Side-chain swaps in a nanobody against a Streptomyces acyl carrier protein

The target, an acyl carrier protein from Streptomyces: MMHAFEERIAKVLSTDFEITPDAVDSDVTLALLKFDSLTLVELALVLEKEFGITVEEGELTDTMTIGDTAALVAAKGTAVR

The starting nanobody, numbered sequentially along its chain: QVQLQESGGGLVQPGGSLRLSCAASGLTSNIVETGWFRQAPGKEREFVAMIIPRNSYTDYADSVKGRFTISRDNGKNTVYLQMDSLKPEDTAVYYCAALIVRRVGPGRYRLDDSWGQGTQVTVSS

Co-folded model of the target and the binder:
Amino acid sequence: MMHAFEERIAKVLSTDFEITPDAVDSDVTLALLKFDSLTLVELALVLEKEFGITVEEGELTDTMTIGDTAALVAAKGTAVR
Amino acid sequence: QVQLQESGGGLVQPGGSLRLSCAASGLTSNIVETGWFRQAPGKEREFVAMIIPRNSYTDYADSVKGRFTISRDNGKNTVYLQMDSLKPEDTAVYYCAALIVRRVGPGRYRLDDSWGQGTQVTVSS
């Protein structure tokens, strides 16, 4: 698996949310990492800034895994068909 | 479906150079990342370099920084790995891989990968 998006997301989680890299894996949900509605908004804003994308309301949810989050970020940067 | 074809491998002396190419065909507009990996005999496949086509962000394994350069050609859906100052420890089968994004619903996406068959690089006197 290519790792650029997941690796950059892991760095965001470590830097801005104090989540150790050991807790981060593609199959881990944001809920398991203790994200709630407030911290999901914070995460969306950081991702928008870090990746130069726009995250719409409701696109980022706590049921998404790290892998799902990476896919969303990649899709937003690519203009998905 | 995305298909990848590597080329440019071969035998080269230490200190020499090779340029690998990875030509992508099929639904190439959904490629979000292309990279190179390598596998030496008896070792695990390891990351070498990657590029994100949209913004040309690149990253490299520490063992190749300053010697290898990844680049892309927008017009031909081709990614290159320029390998300079080659060492015997660079001997491996080099694989091109592409990360593909697919929409599976409103706001829902899946990442899939596609791999080439590999090209042999041998660095020996």

All structures and binding effects here are computed, so however plausible they seem, none has been measured.

1. What does R102E + R103Y do to the starting design? In the nanobody's CDR3, Arg102 has no lasting target contact, and Arg103 grazes the target's Val80 and Arg81. Predicted binding is weaker. The mutant cannot be placed reliably, and such slight original contacts do not explain why, so the starting design remains the parent sequence.

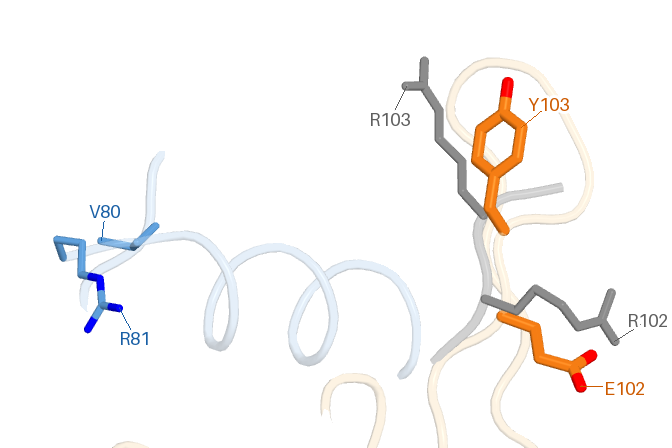
R102E + R103Y near the target's Val80 and Arg81, with old side chains in gray, new ones in orange and target residues in blue. Throughout, dashed lines are the polar contacts of just the one model drawn; the text follows the consensus of the predictions, so the two can differ.

2. How does T34V fare in CDR1, where Thr34 just reaches the target's Met2? Predicted affinity is essentially unchanged. Val34 makes no consistent contact, and the nanobody's framework residue Phe47 leaves the target's His3. Replacing this hydroxyl with a methyl seems to matter little, and the swap is not kept.

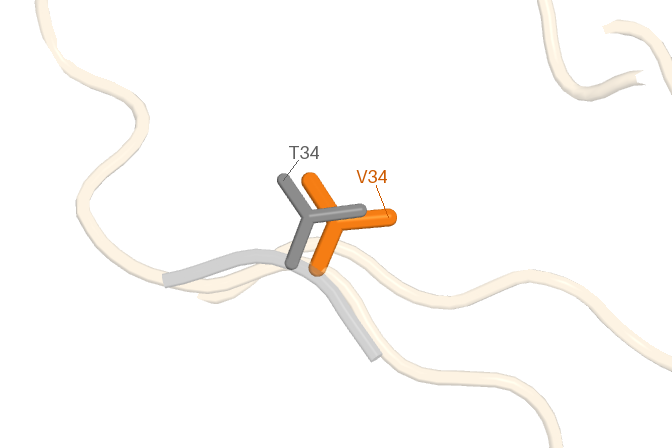
T34V, with no target residue close enough to be drawn.

3. What happens with V32T + G35W? In CDR1, Val32 rests against the target's helical residues Phe5, Ala74 and Thr78, while Gly35 brushes its Met2. The modelled interaction gets weaker, and no dependable arrangement emerges. Threonine may be too polar for this largely hydrophobic patch, or tryptophan too large for a glycine's space; the mutant cannot separate the two.

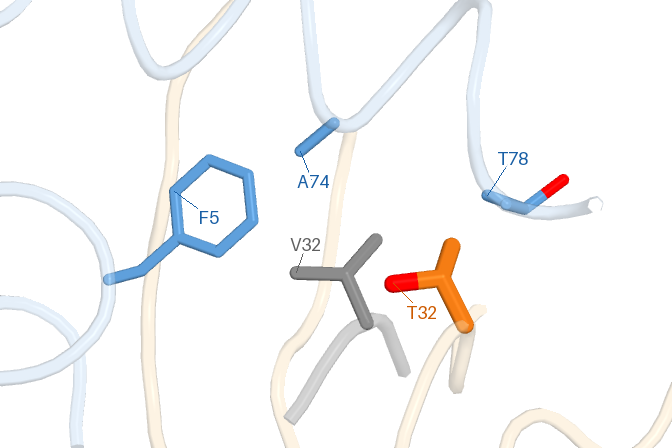
V32T with the target's Phe5, Ala74 and Thr78.

4. What follows from S29V + I52L? Ser29 in CDR1 has no regular partner, and Ile52 in CDR2 leans on the target's Phe5. Predicted binding stays about level. Val29 forms a backbone hydrogen bond with the target's Thr78 and Leu52 keeps the Phe5 contact, but the nanobody's Glu33 and Phe37 lose the target's Met2. Gains and losses may cancel, and neither swap is retained.

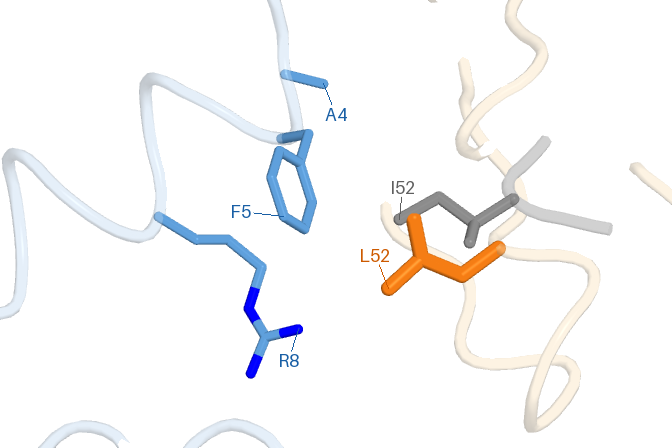
I52L with the target's Ala4, Phe5 and Arg8.

5. How does the complex respond to N30D + A97Q? Asn30 in CDR1 holds no steady contact, and Ala97, at the base of CDR3, skims the target's Met2. The pair is expected to reduce affinity. The mutant's position is uncertain, so crowding by the longer glutamine and an unwelcome charge from aspartate are both only guesses.

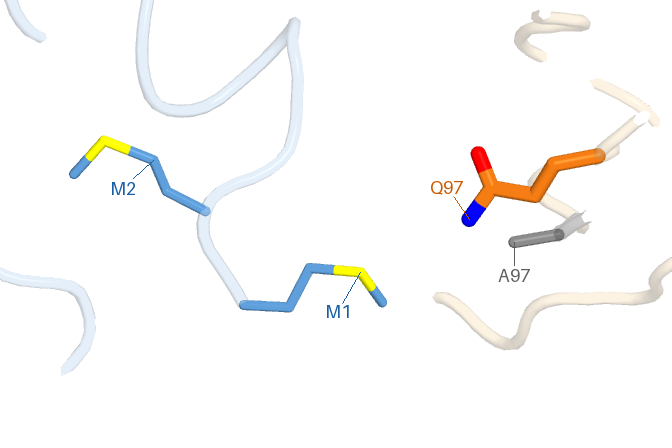
A97Q with the target's Met1 and Met2.

6. What is the effect of R103P, at the CDR3 arginine that lightly meets the target's Val80 and Arg81? Predicted affinity is lower, with no trustworthy model of the complex. Proline restricts the backbone and could distort the loop. However, mutant 1 also gave up Arg103, so the arginine itself may matter in a way its contacts do not reveal.

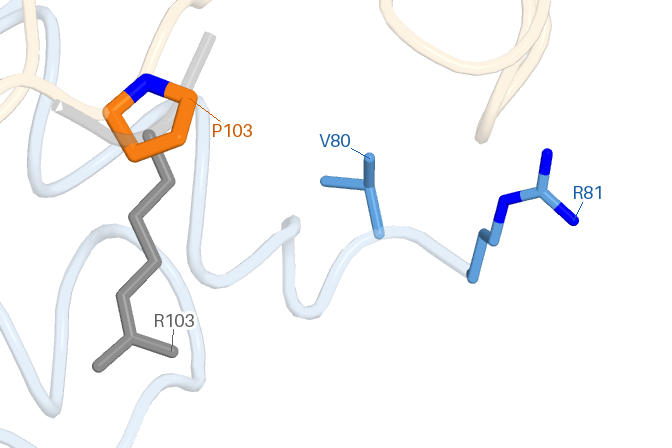
R103P beside the target's Val80 and Arg81.

7. What comes of S29W, which puts a large aromatic group where CDR1's Ser29 has no lasting target contact? The modelled interaction is about as strong as before. Trp29 finds no stable partner either, and the nanobody's Phe47 slips off the target's His3. With valine also tolerated in mutant 4, this position appears permissive. The parent sequence stays as it is.

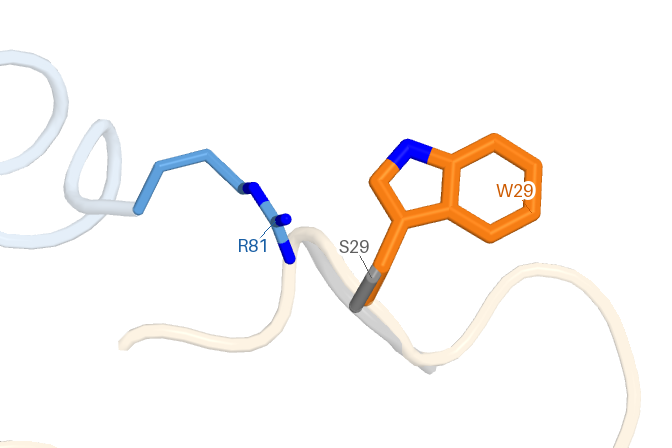
S29W near the target's Arg81.

8. What does G35K + I52L bring? The nanobody's Gly35 is only just within reach of the target's Met2, and Ile52 lies against its Phe5. Predicted binding is weaker, and the mutant has no well-defined placement. Leu52 was tolerated in mutant 4, so suspicion falls on Lys35. Together with mutant 3, this suggests little room for a long or bulky side chain at position 35.

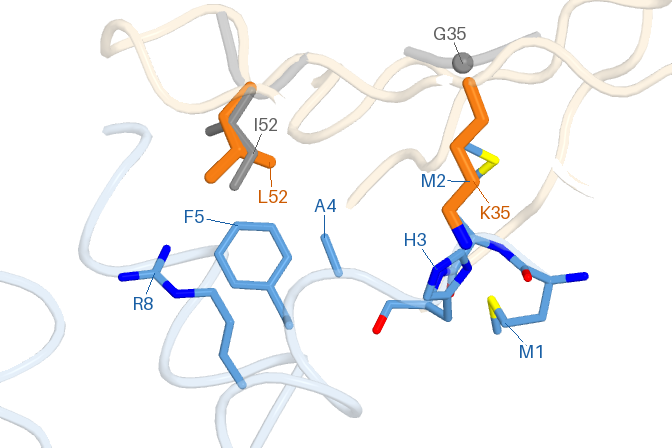
G35K + I52L laid onto the parent sequence's pose, with the target's Met1 through Phe5 and Arg8.

9. How does R54F work out? Arg54 in CDR2 hydrogen-bonds to the backbone of the target's Gly77 and lies along Gly77 and Thr78. The modelled interaction gets stronger. Phe54 gives up the hydrogen bond but stays against Gly77 and reaches the target's Phe5. A flat ring probably suits the surface left open by glycine, and burying it beside another aromatic ring may outweigh the lost bond. This mutant becomes the parent sequence.

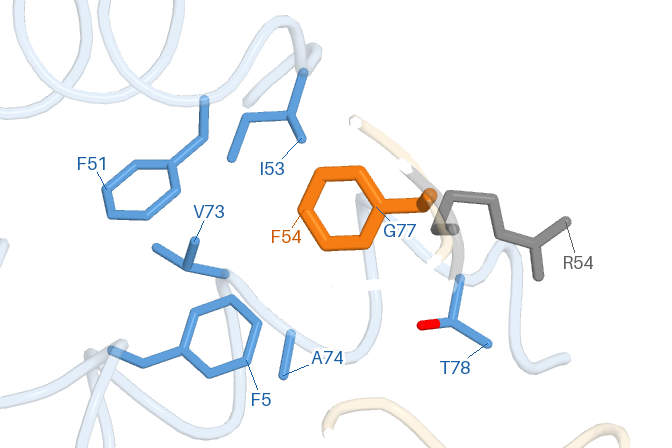
R54F with target residues including Phe5, Phe51, Gly77 and Thr78.

10. What changes with N30S + T58I? Asn30 in CDR1 now grazes the target's Val80, and Thr58 in CDR2 has no consistent contact. Predicted affinity is higher. The new residues touch no more than the old, but the nanobody's Glu33 gains hydrogen bonds to the target's His3 and Phe5 backbone, and its Arg45 meets the target's Met1. The nanobody's Asp59 is no longer near the like-charged target Glu7, while its Leu99 leaves Met2. A subtle repositioning may be responsible, though neither swap can be singled out. Both join the parent sequence.

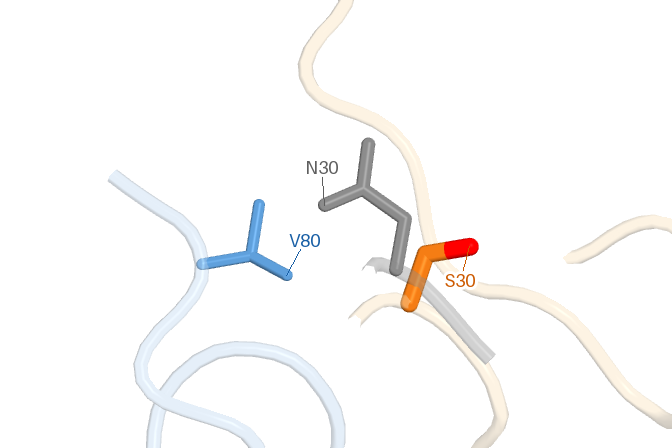
N30S beside the target's Val80.

11. What is the result of I31T + V32I in CDR1? Ile31 brushes the target's Thr78, and Val32 sits against its Phe5 and Ala74. Predicted binding is much weaker. Thr31 still brushes Thr78 and Ile32 adds contact with it, while the nanobody's Glu33 loses its hydrogen bond to the target's His3. The larger Ile32 may nudge the loop, or Ile31 may have supported it, but these modest contact changes hardly explain so large a drop.

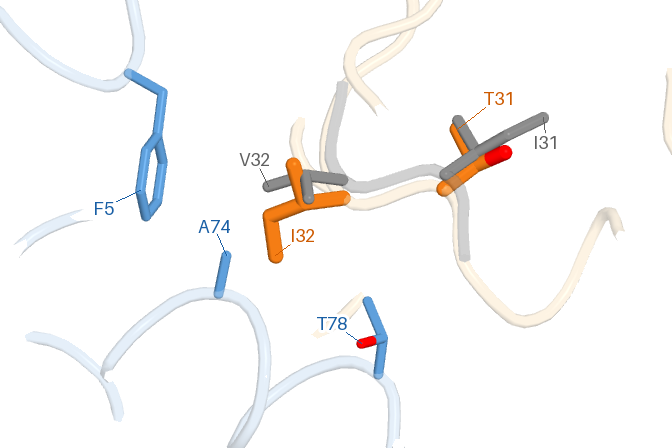
I31T + V32I with the target's Phe5, Ala74 and Thr78.

12. Where does E33Y + Y109I lead? Glu33 in CDR1 hydrogen-bonds to the target's His3 and to the backbone of Ala4 and Phe5, while Tyr109 in CDR3 covers the target's Ala71, Leu72, Ala75 and Val80. The modelled interaction gets far weaker, leaving no credible placement. Tyrosine cannot reproduce a carboxylate's bonding, and isoleucine offers less surface than a ring, so either swap could be costly.

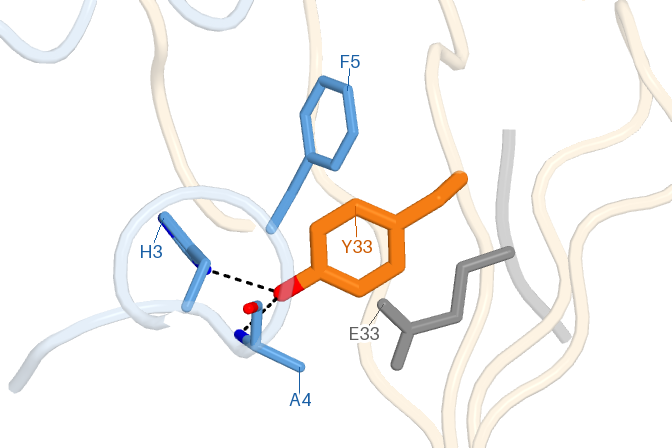
E33Y with the target's His3, Ala4 and Phe5.

13. How does M50L + L111P turn out? Met50 in CDR2 touches the target's Ala4, and Leu111 in CDR3 nestles among its Phe5, Glu6, Ala70 and Ala71. These swaps are expected to reduce affinity sharply. The complex cannot be modelled with confidence. Proline could remove leucine's reach and bend CDR3, although the branched Leu50 might also fit poorly.

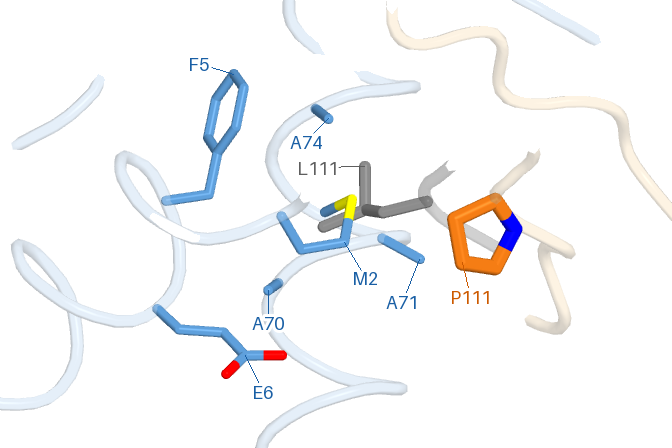
L111P with target residues including Phe5, Glu6, Ala70 and Ala71.

14. What about V32F + I52M? The nanobody's Val32 contacts the target's Phe5 and Ala74, and its Ile52 also meets Phe5. Predicted affinity is lower. Both replacements keep those partners, and Phe32 extends to the target's Gly77 and Thr78. Meanwhile the nanobody's Glu33 loses His3 and its bond to the Ala4 backbone, and Glu33 and Leu99 pick up contacts at the target's N-terminal methionines. Extra bulk may shift the fit, so more contact need not mean a better interface.

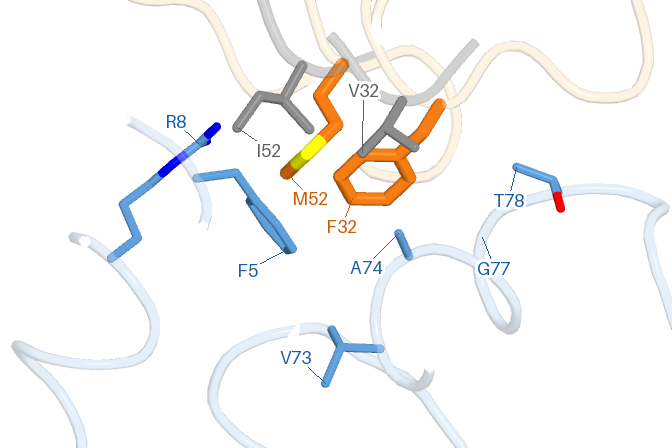
V32F + I52M with target residues including Phe5, Ala74, Gly77 and Thr78.

15. What does E33W do alone, given that the nanobody's Glu33 hydrogen-bonds to the target's His3 and the backbone of Ala4 and Phe5? Predicted binding is far weaker. Trp33 lies against the target's Met1, Ala4 and Phe5 without those bonds. The nanobody's Met50, Arg45 and Leu99 lose contacts, while its Ala97 and Leu111 gain the target's Met1 and Met2, respectively. Backbone NH groups at the start of a helix favor an acidic partner, which probably explains why an aromatic ring is a poor substitute.

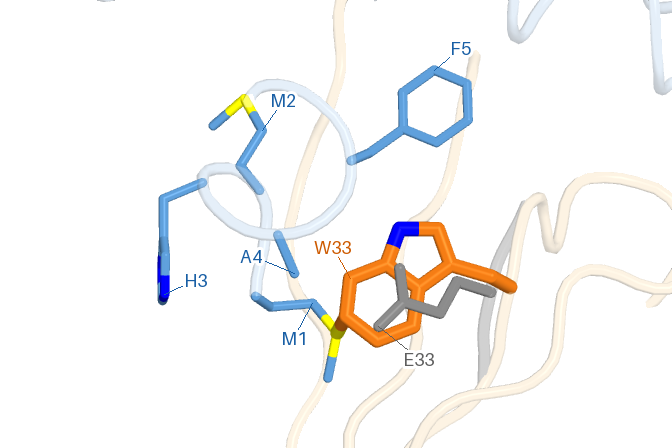
E33W with the target's Met1 through Phe5.

16. How is the interface affected by V101F + Y109Q in CDR3? Val101 fits against the target's Ala74, Ala75 and Val80, and Tyr109 spans its Ala71, Leu72, Ala75 and Val80. Predicted affinity falls steeply, and the mutant's orientation is unresolved. Phenylalanine may overfill valine's space, while polar glutamine would be a poor cover for this nonpolar helix face. Their separate effects are unknown.

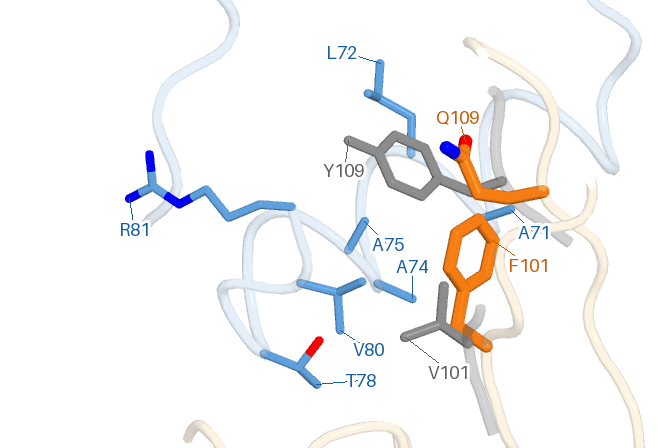
V101F + Y109Q laid onto the parent sequence's pose, with target residues including Ala71, Leu72, Ala74, Ala75 and Val80.

17. What happens under E33R + Y109W? The nanobody's Glu33 bonds to the target's His3 and neighboring backbone, and its Tyr109 lies across the target's Ala71, Leu72, Ala75 and Val80. The modelled interaction becomes much weaker, with no reliable binding geometry. Arginine brings positive charge to a helix start that favors negative charge. That could suffice, so the mutant says little about tryptophan at position 109.

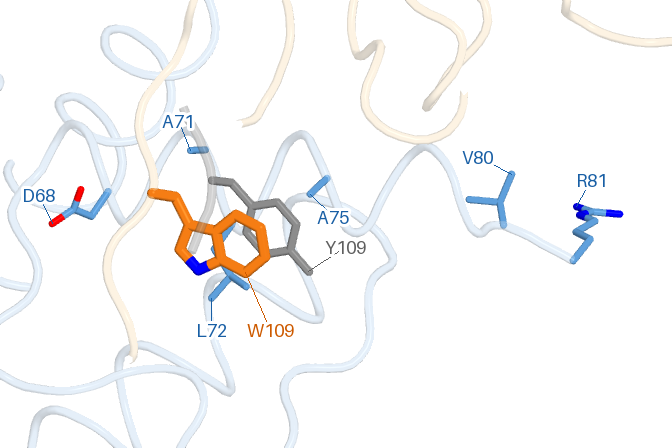
Y109W with target residues including Ala71, Leu72, Ala75 and Val80.

18. What is the consequence of I52T, at the CDR2 isoleucine resting on the target's Phe5? This swap is expected to reduce affinity greatly. Thr52 has no persistent contact, and the nanobody's Glu33 loses the target's His3 and its bond to the Ala4 backbone. The smaller, more polar side chain likely leaves Phe5 less well covered, with nothing gained in exchange.

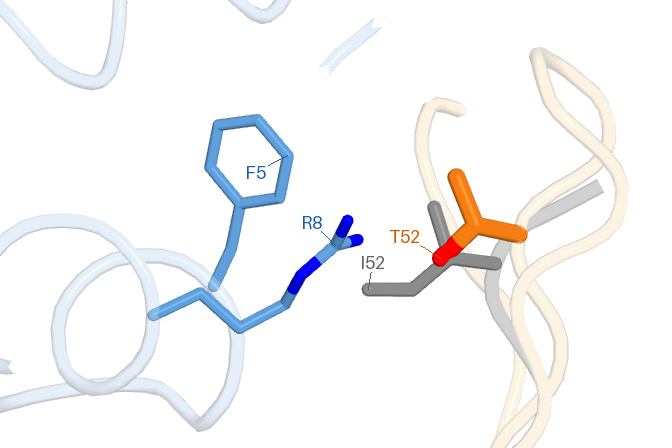
I52T with the target's Phe5 and Arg8.

19. And how does I52T + N55D compare with the parent sequence? In CDR2, Ile52 contacts the target's Phe5, and Asn55 only skims its Arg8, Glu50 and Phe51. Predicted binding is stronger. Asp55 forms a salt bridge with Arg8, and Thr52 lightly touches Phe5 and Arg8. The nanobody's Glu33 now rests against Phe5 but again loses His3 and the Ala4 bond, so those are evidently dispensable here. Only N55D separates this mutant from the previous one, which points to the salt bridge as more than repaying the cost of Thr52. Both swaps are kept, though Asp55 with Ile52 is untested.

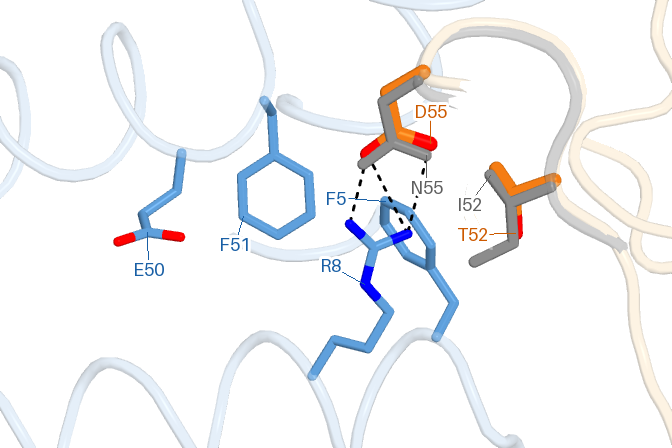
I52T + N55D with the target's Phe5, Arg8, Glu50 and Phe51.

The best design overall carries N30S + I52T + R54F + N55D + T58I, with a confidently modelled interface and far higher predicted affinity than the start.

Its sequence: QVQLQESGGGLVQPGGSLRLSCAASGLTSSIVETGWFRQAPGKEREFVAMITPFDSYIDYADSVKGRFTISRDNGKNTVYLQMDSLKPEDTAVYYCAALIVRRVGPGRYRLDDSWGQGTQVTVSS

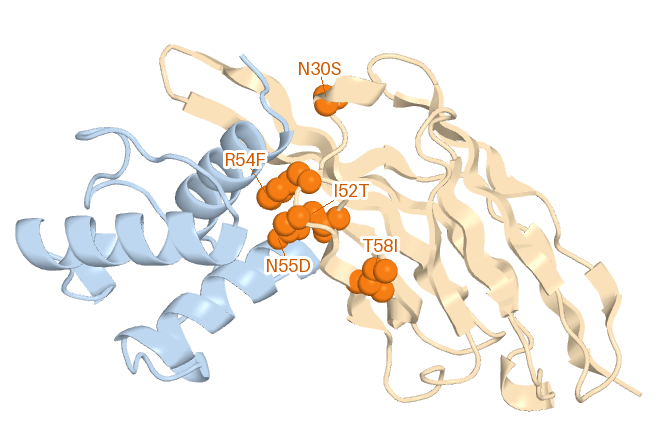
The whole final complex, with the target in pale blue, the nanobody in pale orange and side chains that differ from the start as orange spheres.

What does this target want from a binder? The predictions favor nonpolar cover for its Phe5 and the helix running from Ala70 to Thr78. On the nanobody, that means a compact Val32, an aromatic Phe54 against the target's Phe5, Phe51 and Gly77, and Val101, Tyr109 and Leu111 along the alanine-rich face, although the evidence for Val32 and those CDR3 residues comes from paired swaps. The nanobody's Met50 and Leu99 add contacts near the target's N-terminus.

They also favor acidic side chains in specific places: the nanobody's Glu33 at the backbone of the target's Phe5, and Asp55 at the target's Arg8, which the nanobody's Tyr57 also touches. Ser30 and Ile58 are favored as a pair, apparently indirectly. The predictions argue against aromatic or basic residues at binder position 33, added bulk at 32 or 35, proline at 103 or 111, and threonine at 52 without Asp55 alongside it.